# Designing a minibinder against an actinomycete pyridoxamine 5'-phosphate oxidase domain protein

The target was a pyridoxamine 5'-phosphate oxidase N-terminal domain-containing protein from Actinomycetes. Its binding site spanned strands, helices and loops, with tryptophans and other nonpolar residues set among polar and charged ones.

Target sequence: MSANDTAGEARRPGRLTRSEREDFLAQPHIGVLCVVDDGDRPPLALPTWYAYRPGGNLAVVTRKDRRKSRLIARAGSLSFSVQWTEKPYRYVTVEGTVVKQARPTREELVSIGSRYIPADQIEAWAEWELGGGNGNGEPEYVEIRPDRWLTADFSSTDG

The 86-residue starting minibinder: SESDDERAEKLREARDAAKELLAALQRGASAEEIARARDRAIELGEKVGFPWMAFLLVHYASDDDDLNGAKSAAQFMIDQVEAKMQ

Predicted structure:
């Protein structure tokens, strides 16, 4: 779907409006992060938690010094896709620019984790991440500005 | 409703499942054995208030050939369940 028109854009068949795609992405789905490889392997595609609020940027947390972190830093851009696998079937894909890649603050971790983790458990998780995850590695926060949106809504075609 | 004794037993079961998973990972058990232990840890963790552990236990091994991410997540589950047992 094109993002060209004003707020309140008339719904096109098979597409999500601006508010629909933003509201869909704001729900705590599992998204697939896709980034081009820097050699002869296919693009990396991995499921992940994320944060998003309408009008804002996407954010994910990963590990410093891992393949996905290196590829993200080198490419400076990525695709992020979420689909709903029950009726009405739909997907939202964002093509975006990496605008931050650095150690997270606690608040940045909470902005992601609070979407998936109960309130009484989020601080323990954030502390575990900031402490290196019991030797798993230092966390890295990646923020992505949405540049283009690709969407589909199959509700009119599925009945 | 659940009695205090029933909840304590479920917590012990979840902790023990996470310990079994960690042990399987540490000894380099077969992928099938690790998957069974992981699935049991996820199931029992859900019953004691940790459904979100599934993501940590599944996704932390993605770029890690030595399973460091999975071991780390299993240890974190042990720690969190034991904290609830206090």
């Amino acid at each position: 779907m094109s993002a060209n028109d004003t707020a309140g854009e008339a719904r096109r068949p098979g597409r999500l409006t601006r508010s629909e795609r933003e509201d869909f992405l704001a729900q705590p789905h599992i998204g697939v992060l896709c980034v081009v490889d820097d050699g002869d392997r296919p693009p990396l595609a991995l499921p992940t938690w994320y944060a998003y609020r309408p009008g804002g940027n996407l954010a994910v947390v990963t590990r410093k010094d891992r393949r996905k972190s290196r590829l993200i830093a080198r490419a400076g851009s990525l695709s992020f896709s979420v689909q709903w696998t029950e009726k009405p079937y739909r997907y939202v894909t964002v093509e975006g620019t990496v605008v931050k890649q650095a150690r997270p603050t606690r608040e940045e971790l909470v902005s992601i984790g609070s979407r998936y983790i109960p309130a009484d458990q989020i601080e323990a998780w954030a502390e575990w991440e900031l402490g290196g995850g019991n030797g798993n590695g230092e966390p890295e926060y990646v923020e992505i500005r949405p540049d283009r949106w690709l969407t589909a809504d199959f509700s009119s075609t599925d009945g | 409703s659940e009695s205090d004794d029933e909840r304590a037993e479920k917590l012990r079961e979840a902790r023990d499942a996470a310990k079994e998973l960690l042990a399987a990972l540490q000894r380099g058990a077969s992928a099938e054995e690790i998957a069974r232990a992981r699935d049991r840890a996820i199931e029992l963790g859900e019953k004691v208030g940790f459904p979100w552990m599934a993501f940590l236990l599944v996704h932390y091994a993605s770029d890690d050939d030595d399973l460091n991410g999975a071991k780390s997540a299993a240890q974190f589950m042990i720690d969190q369940v034991e904290a609830k047992m206090q």

Every structure and outcome here was computed, and none was checked by experiment. Each mutant was made from the best design so far and compared with it.

## The loop before helix 3 and the binder's contact helices

The Gly49Thr and Phe55Trp mutant came out behind the starting design in the prediction. In the binder's loop, Thr49 preserved glycine's backbone hydrogen bond to target Gln121. On helix 3, Trp55 retained phenylalanine's contacts with target Ile30, Thr48 and Trp49 and added Pro47, while binder Asp66 gained a salt bridge to target Arg66. These contacts did not explain the setback.

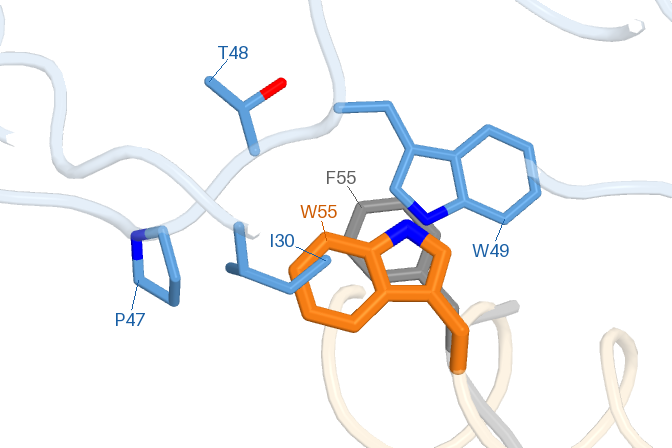
Phe55Trp, with the old side chain in gray, the new one in orange, and target Ile30, Pro47, Thr48 and Trp49 in blue. Here and below, any dashes link polar atoms that lie close in one sampled model; the description keeps to bonds found in a majority of the models.

Phe50Gln with Phe76Asp was predicted to bind far worse, and the mutant could not be placed reliably on the target. The binder's loop residue Phe50 had rested against target Gln121, and Phe76 on helix 4 against target Ala124, Trp125 and Trp128. A carboxylate probably suited that nonpolar patch poorly, although either substitution could have contributed.

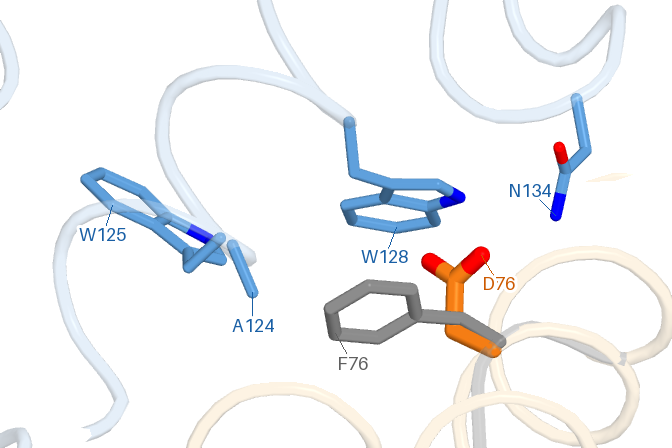
Phe76Asp, with the mutant laid onto the earlier design's pose, beside target Ala124, Trp125, Trp128 and Asn134.

Combining Tyr60Phe and Phe76Asn gave a mutant that was far inferior by the score, with no trustworthy binding position. Tyr60 on binder helix 3 had touched target Trp128 and hydrogen-bonded to Glu129. Phenylalanine lacked the hydroxyl for that bond, and asparagine offered little to replace the nonpolar ring at position 76. The two effects could not be separated.

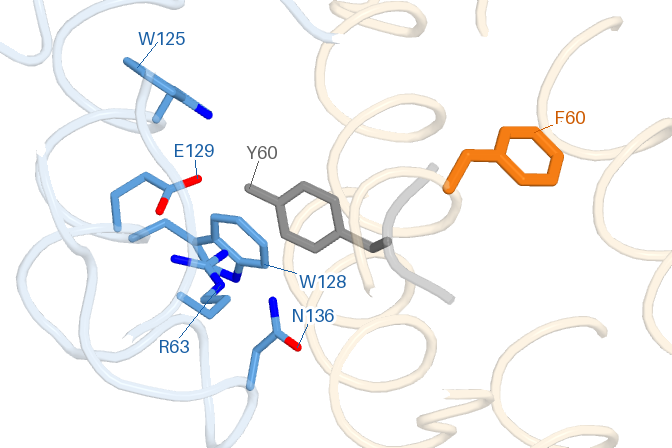
Tyr60Phe near target Arg63, Trp125, Trp128, Glu129 and Asn136.

Ser72Leu alone was predicted to weaken binding greatly, leaving the binder's placement uncertain. From helix 4, serine had hydrogen-bonded to the backbone of target Gly133 and lain against Asn136. Leucine's side chain could not make that bond and may have been too bulky so close to the target's loop.

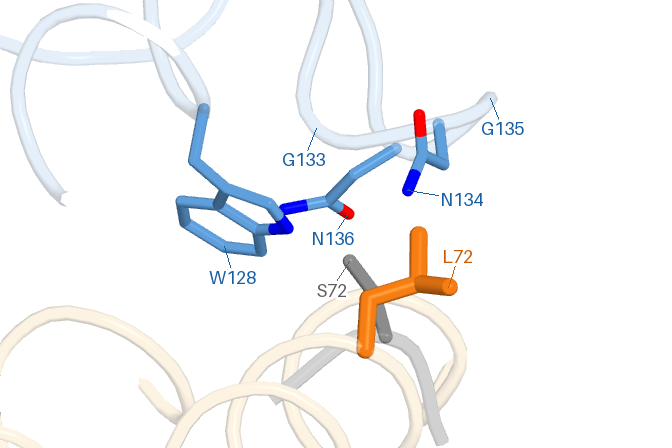
Ser72Leu beside target Trp128 and Gly133 through Asn136.

Phe50His came out behind in the prediction. Unlike phenylalanine, which had leaned on target Gln121, histidine found no lasting contact, and neighboring binder Gly49 lost its backbone bond to Gln121. The more polar ring may have unsettled the loop, and a new salt bridge from binder Asp66 to target Arg66 apparently did not compensate. The starting design remained the best so far.

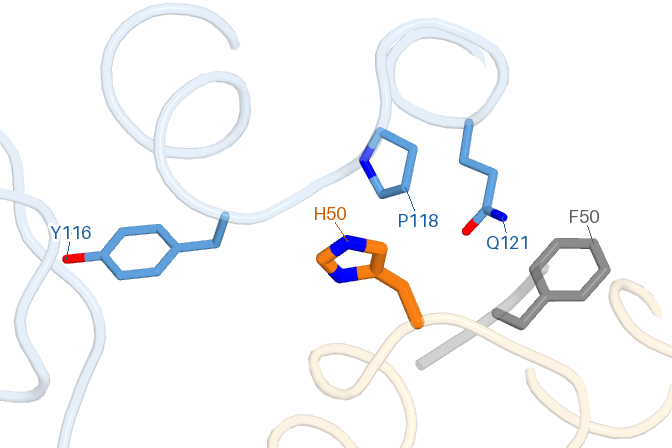
Phe50His with target Tyr116, Pro118 and Gln121.

## The target's strand and tryptophan surfaces

His59Gln together with Ser62Gly was predicted to bind better, and both were carried forward. His59 on binder helix 3 had contacted target Pro47, while Ser62 in the following loop had only grazed target Leu46 and Lys68. Neither replacement held a consistent contact, and binder Tyr60 switched its hydrogen bond from target Glu129 to Asn136. The contacts offered no clear reason for the gain.

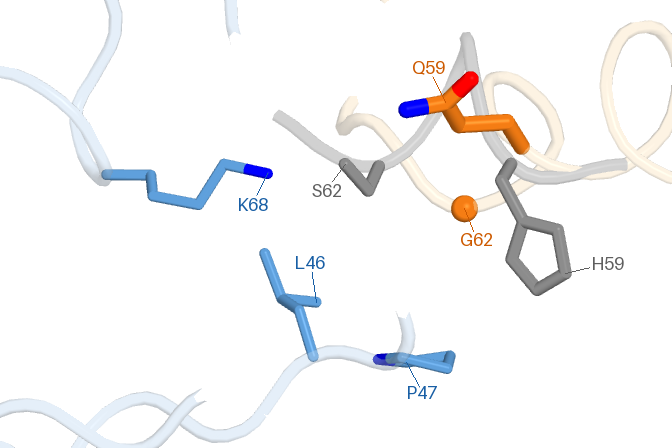
His59Gln and Ser62Gly near target Leu46, Pro47 and Lys68.

With Phe76Val, the design fell far behind in the prediction, and no dependable complex emerged. Valine was still hydrophobic, but probably too short to cover target Ala124, Trp125 and Trp128 as phenylalanine had. This single substitution suggested that the patch needed size and shape as well as nonpolar character, consistent with the aspartate and asparagine mutants.

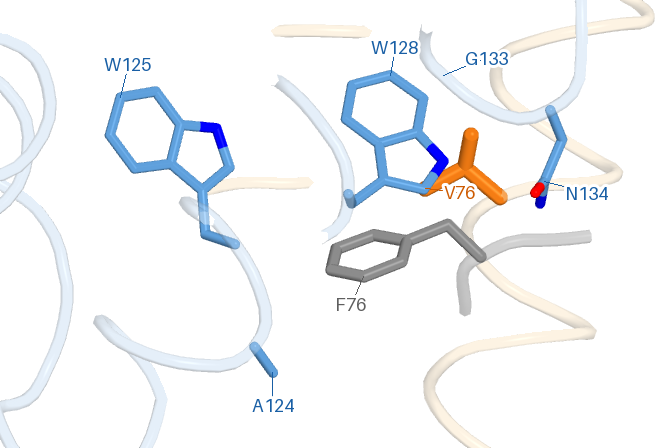
Phe76Val facing target Ala124, Trp125, Trp128, Gly133 and Asn134.

Phe55Ser plus Asn68Gln was predicted to strengthen binding and became the best design so far. Binder Phe55 had covered target Pro47, Thr48 and Trp49, whereas serine sat against Trp49 and formed a backbone hydrogen bond with it. Nearby, binder Leu56 reached target Trp49, binder Val58 met target Pro47, and binder Gln59 hydrogen-bonded to target Thr48. Removing the ring may have let helix 3 settle closer, which would also fit the earlier result with bulkier tryptophan.

On helix 4, however, Gln68 also contacted target Gly135, where asparagine had only brushed Asn136, so neither substitution could take sole credit. The gain came even though binder Gly49 lost its bond to target Gln121 and binder Trp52 lost contact with target Trp49 and Trp125.

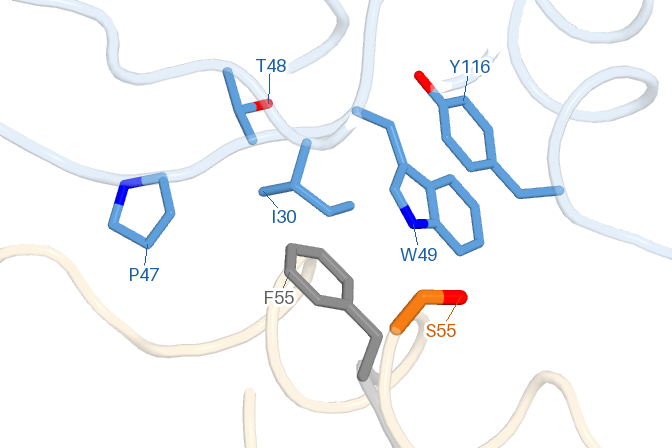
Phe55Ser among target Ile30, Pro47, Thr48, Trp49 and Tyr116.

## Helix 3 and its surroundings

The mutant carrying Tyr60Phe and Asp63Arg was far inferior by the score. In the best design so far, binder Tyr60 hydrogen-bonded to target Trp125 and Glu129 and touched Trp128, but Phe60 made no stable contact. The binder's loop residue Asp63 had lain against target Leu46, Arg67 and Lys68, bonding to the Lys68 backbone. Arginine kept the Leu46 contact but brought a positive charge near Lys68.

Binder Ser55, Val58 and Gln59 each lost an interaction too. Charge repulsion and the missing hydroxyl were both plausible causes.

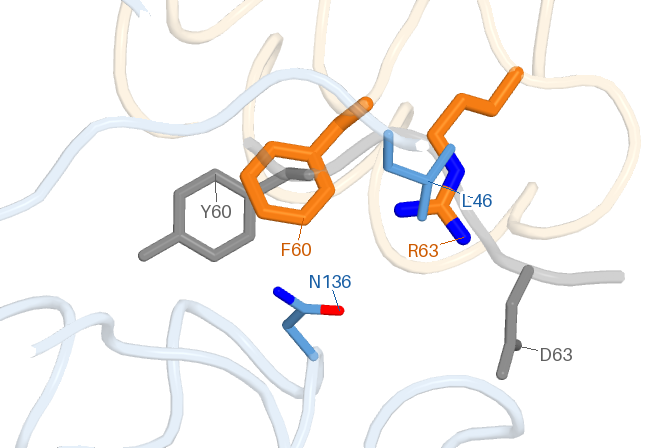
Asp63Arg and Tyr60Phe, with the old binder laid onto the new pose, near target Leu46 and Asn136.

On its own, Asp63His was predicted to bind worse. Histidine gave up aspartate's contacts with target Leu46, Arg67 and Lys68, although binder Gly49 and Trp52 regained target Gln121 and Trp49, respectively. Taken with the arginine mutant, this suggested that the target's basic patch preferred an acidic partner.

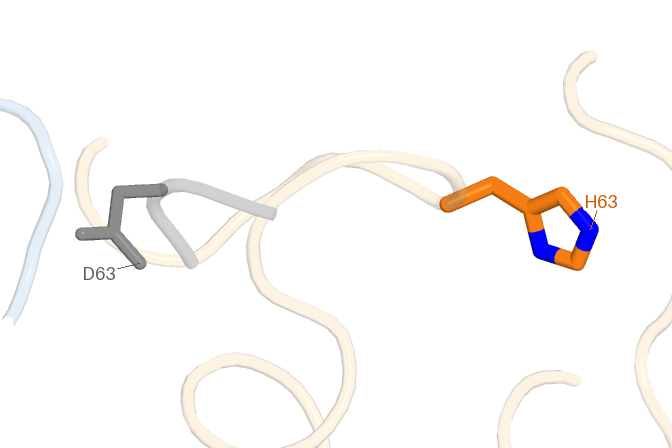
Asp63His, with the old binder laid onto the new pose and no target residue close enough to draw.

Pairing Leu56Phe with Gln59Glu was predicted to weaken binding sharply. Binder position 56 traded target Trp49 for Trp128. Binder Gln59 had hydrogen-bonded to target Thr48 and the backbones of Trp49 and Val61, and glutamate sustained none of this. Binder Ser55, Val58 and Tyr60 also lost interactions. Glutamate's side chain could not donate hydrogen bonds as the amide could, but the larger ring at 56 might equally have displaced the helix.

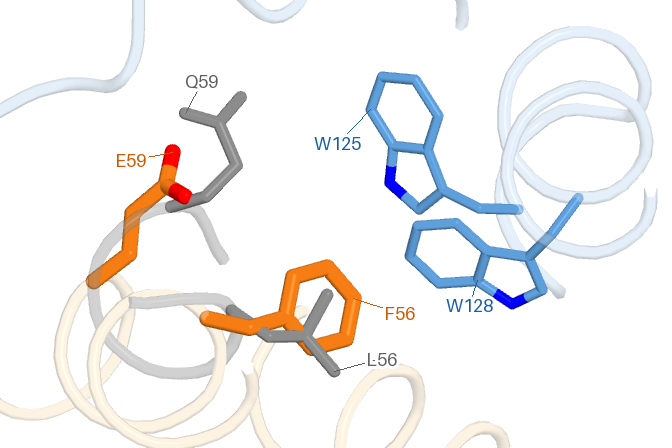
Gln59Glu and Leu56Phe, with the old binder laid onto the new pose, beside target Trp125 and Trp128.

Ala73Tyr came out far behind in the prediction. Alanine on binder helix 4 had scarcely reached target Trp128, whereas tyrosine lay against it and hydrogen-bonded to target Arg63 and Glu129. Other contacts appeared too, but binder Ser55 lost its backbone bond to target Trp49, Val58 its contact with target Pro47, and Gln59 its bond to target Thr48. The large side chain seemed to gain its contacts at the expense of helix 3.

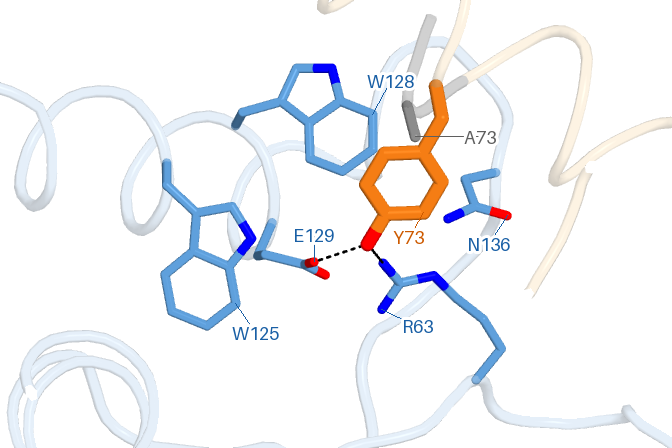
Ala73Tyr with target Arg63, Trp125, Trp128, Glu129 and Asn136.

## The target surface from Ile117 to Glu129

Trp52Phe was superior by the score and was kept. The smaller ring in the binder's loop still met target Ile117, Pro118 and Gln121, though without tryptophan's hydrogen bond to Gln121. Binder Gly49 recovered its backbone bond to that glutamine and binder Pro51 gained target Pro118, while binder Phe50 eased away from Gln121. Phenylalanine may have allowed the loop as a whole to fit better.

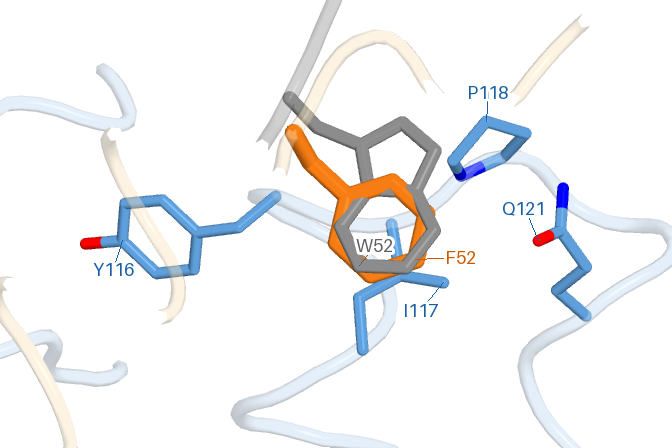
Trp52Phe beside target Tyr116, Ile117, Pro118 and Gln121.

The Phe50Ile and Tyr60Ile mutant was predicted to bind far worse and had no reliable docked arrangement. By then, binder Phe50 only skimmed target Gln121, while binder Tyr60 still bonded to target Trp125 and Glu129 and touched Trp128. Losing tyrosine therefore looked the likelier cause, though position 60 was never changed alone.

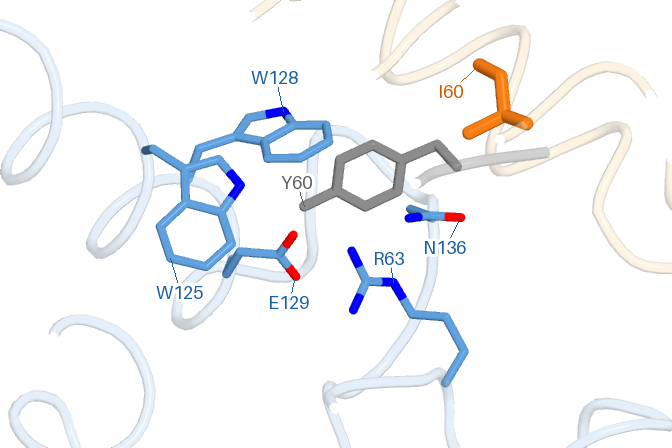
Tyr60Ile near target Arg63, Trp125, Trp128, Glu129 and Asn136.

Asp79Leu came out ahead in the prediction and was carried forward. Aspartate on binder helix 4 had made only a glancing contact with target Asn134, but leucine settled against Trp128. That tryptophan also gained a hydrogen bond from binder Ser72 and a contact with binder Gln75, while losing its contact with binder Tyr60. A nonpolar side chain probably complemented the indole ring better than a charged one.

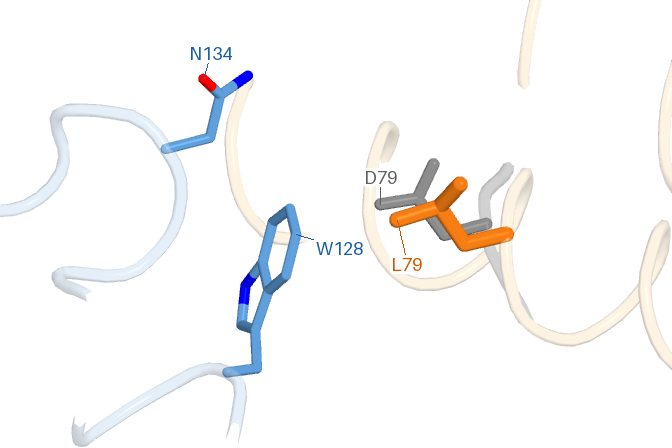
Asp79Leu with target Trp128 and Asn134.

Phe76Ile combined with Leu79Tyr was far inferior by the score, and its position on the target could not be established. It replaced both the binder's ring against target Ala124, Trp125 and Trp128 and its leucine against Trp128. Branched isoleucine may have shared valine's poor fit at 76, so the result said little about tyrosine at 79.

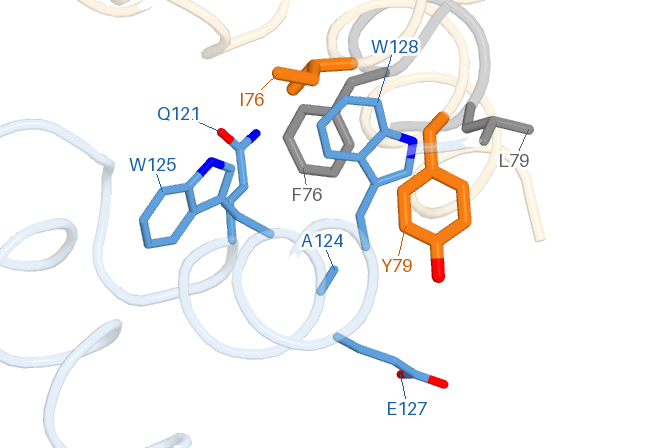
Phe76Ile and Leu79Tyr near target Gln121, Ala124, Trp125, Glu127 and Trp128.

## The whole interface

The best design overall carried Trp52Phe, Phe55Ser, His59Gln, Ser62Gly, Asn68Gln and Asp79Leu. It was predicted to bind far better than the starting design, with a confidently modelled interface.

Final sequence: SESDDERAEKLREARDAAKELLAALQRGASAEEIARARDRAIELGEKVGFPFMASLLVQYAGDDDDLQGAKSAAQFMILQVEAKMQ

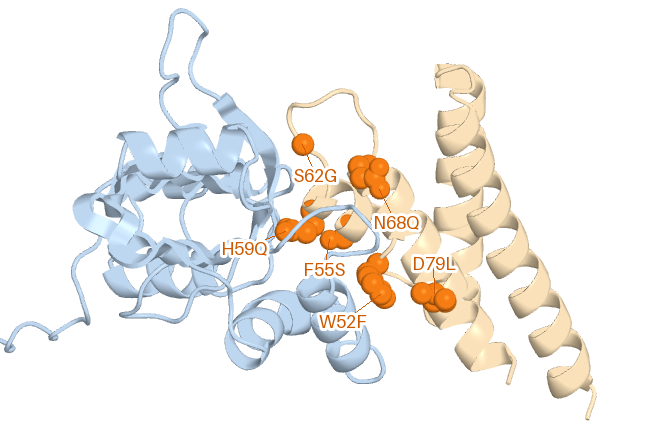
The final complex, with the target in pale blue, the binder in pale orange, and side chains that differ from the start as orange spheres.

The predictions favored well-fitted nonpolar side chains on the binder: Phe76 across target Ala124, Trp125 and Trp128, Leu79 against target Trp128, and Phe52 beside target Ile117 and Pro118. Along helix 3, they favored a small Ser55 and the amide of Gln59 hydrogen-bonding around target Thr48 and Trp49, supported by Leu56 and Val58. The preferred designs also kept a hydroxyl-bearing Tyr60 for target Trp125 and Glu129, an acidic Asp63 that ended in a salt bridge with target Arg67, and a compact, polar Ser72 for the backbone of target Gly133.

Single substitutions argued against valine at binder position 76, bulk at 72 or 73, and histidine at 50 or 63. Paired substitutions cautioned, less directly, against removing the hydroxyl at 60 or introducing tryptophan at 55, glutamate at 59, arginine at 63 or a polar residue at 76. Once helix 3 had formed its contacts around target Pro47 through Trp49, the predictions favored preserving them over trading them for new ones elsewhere.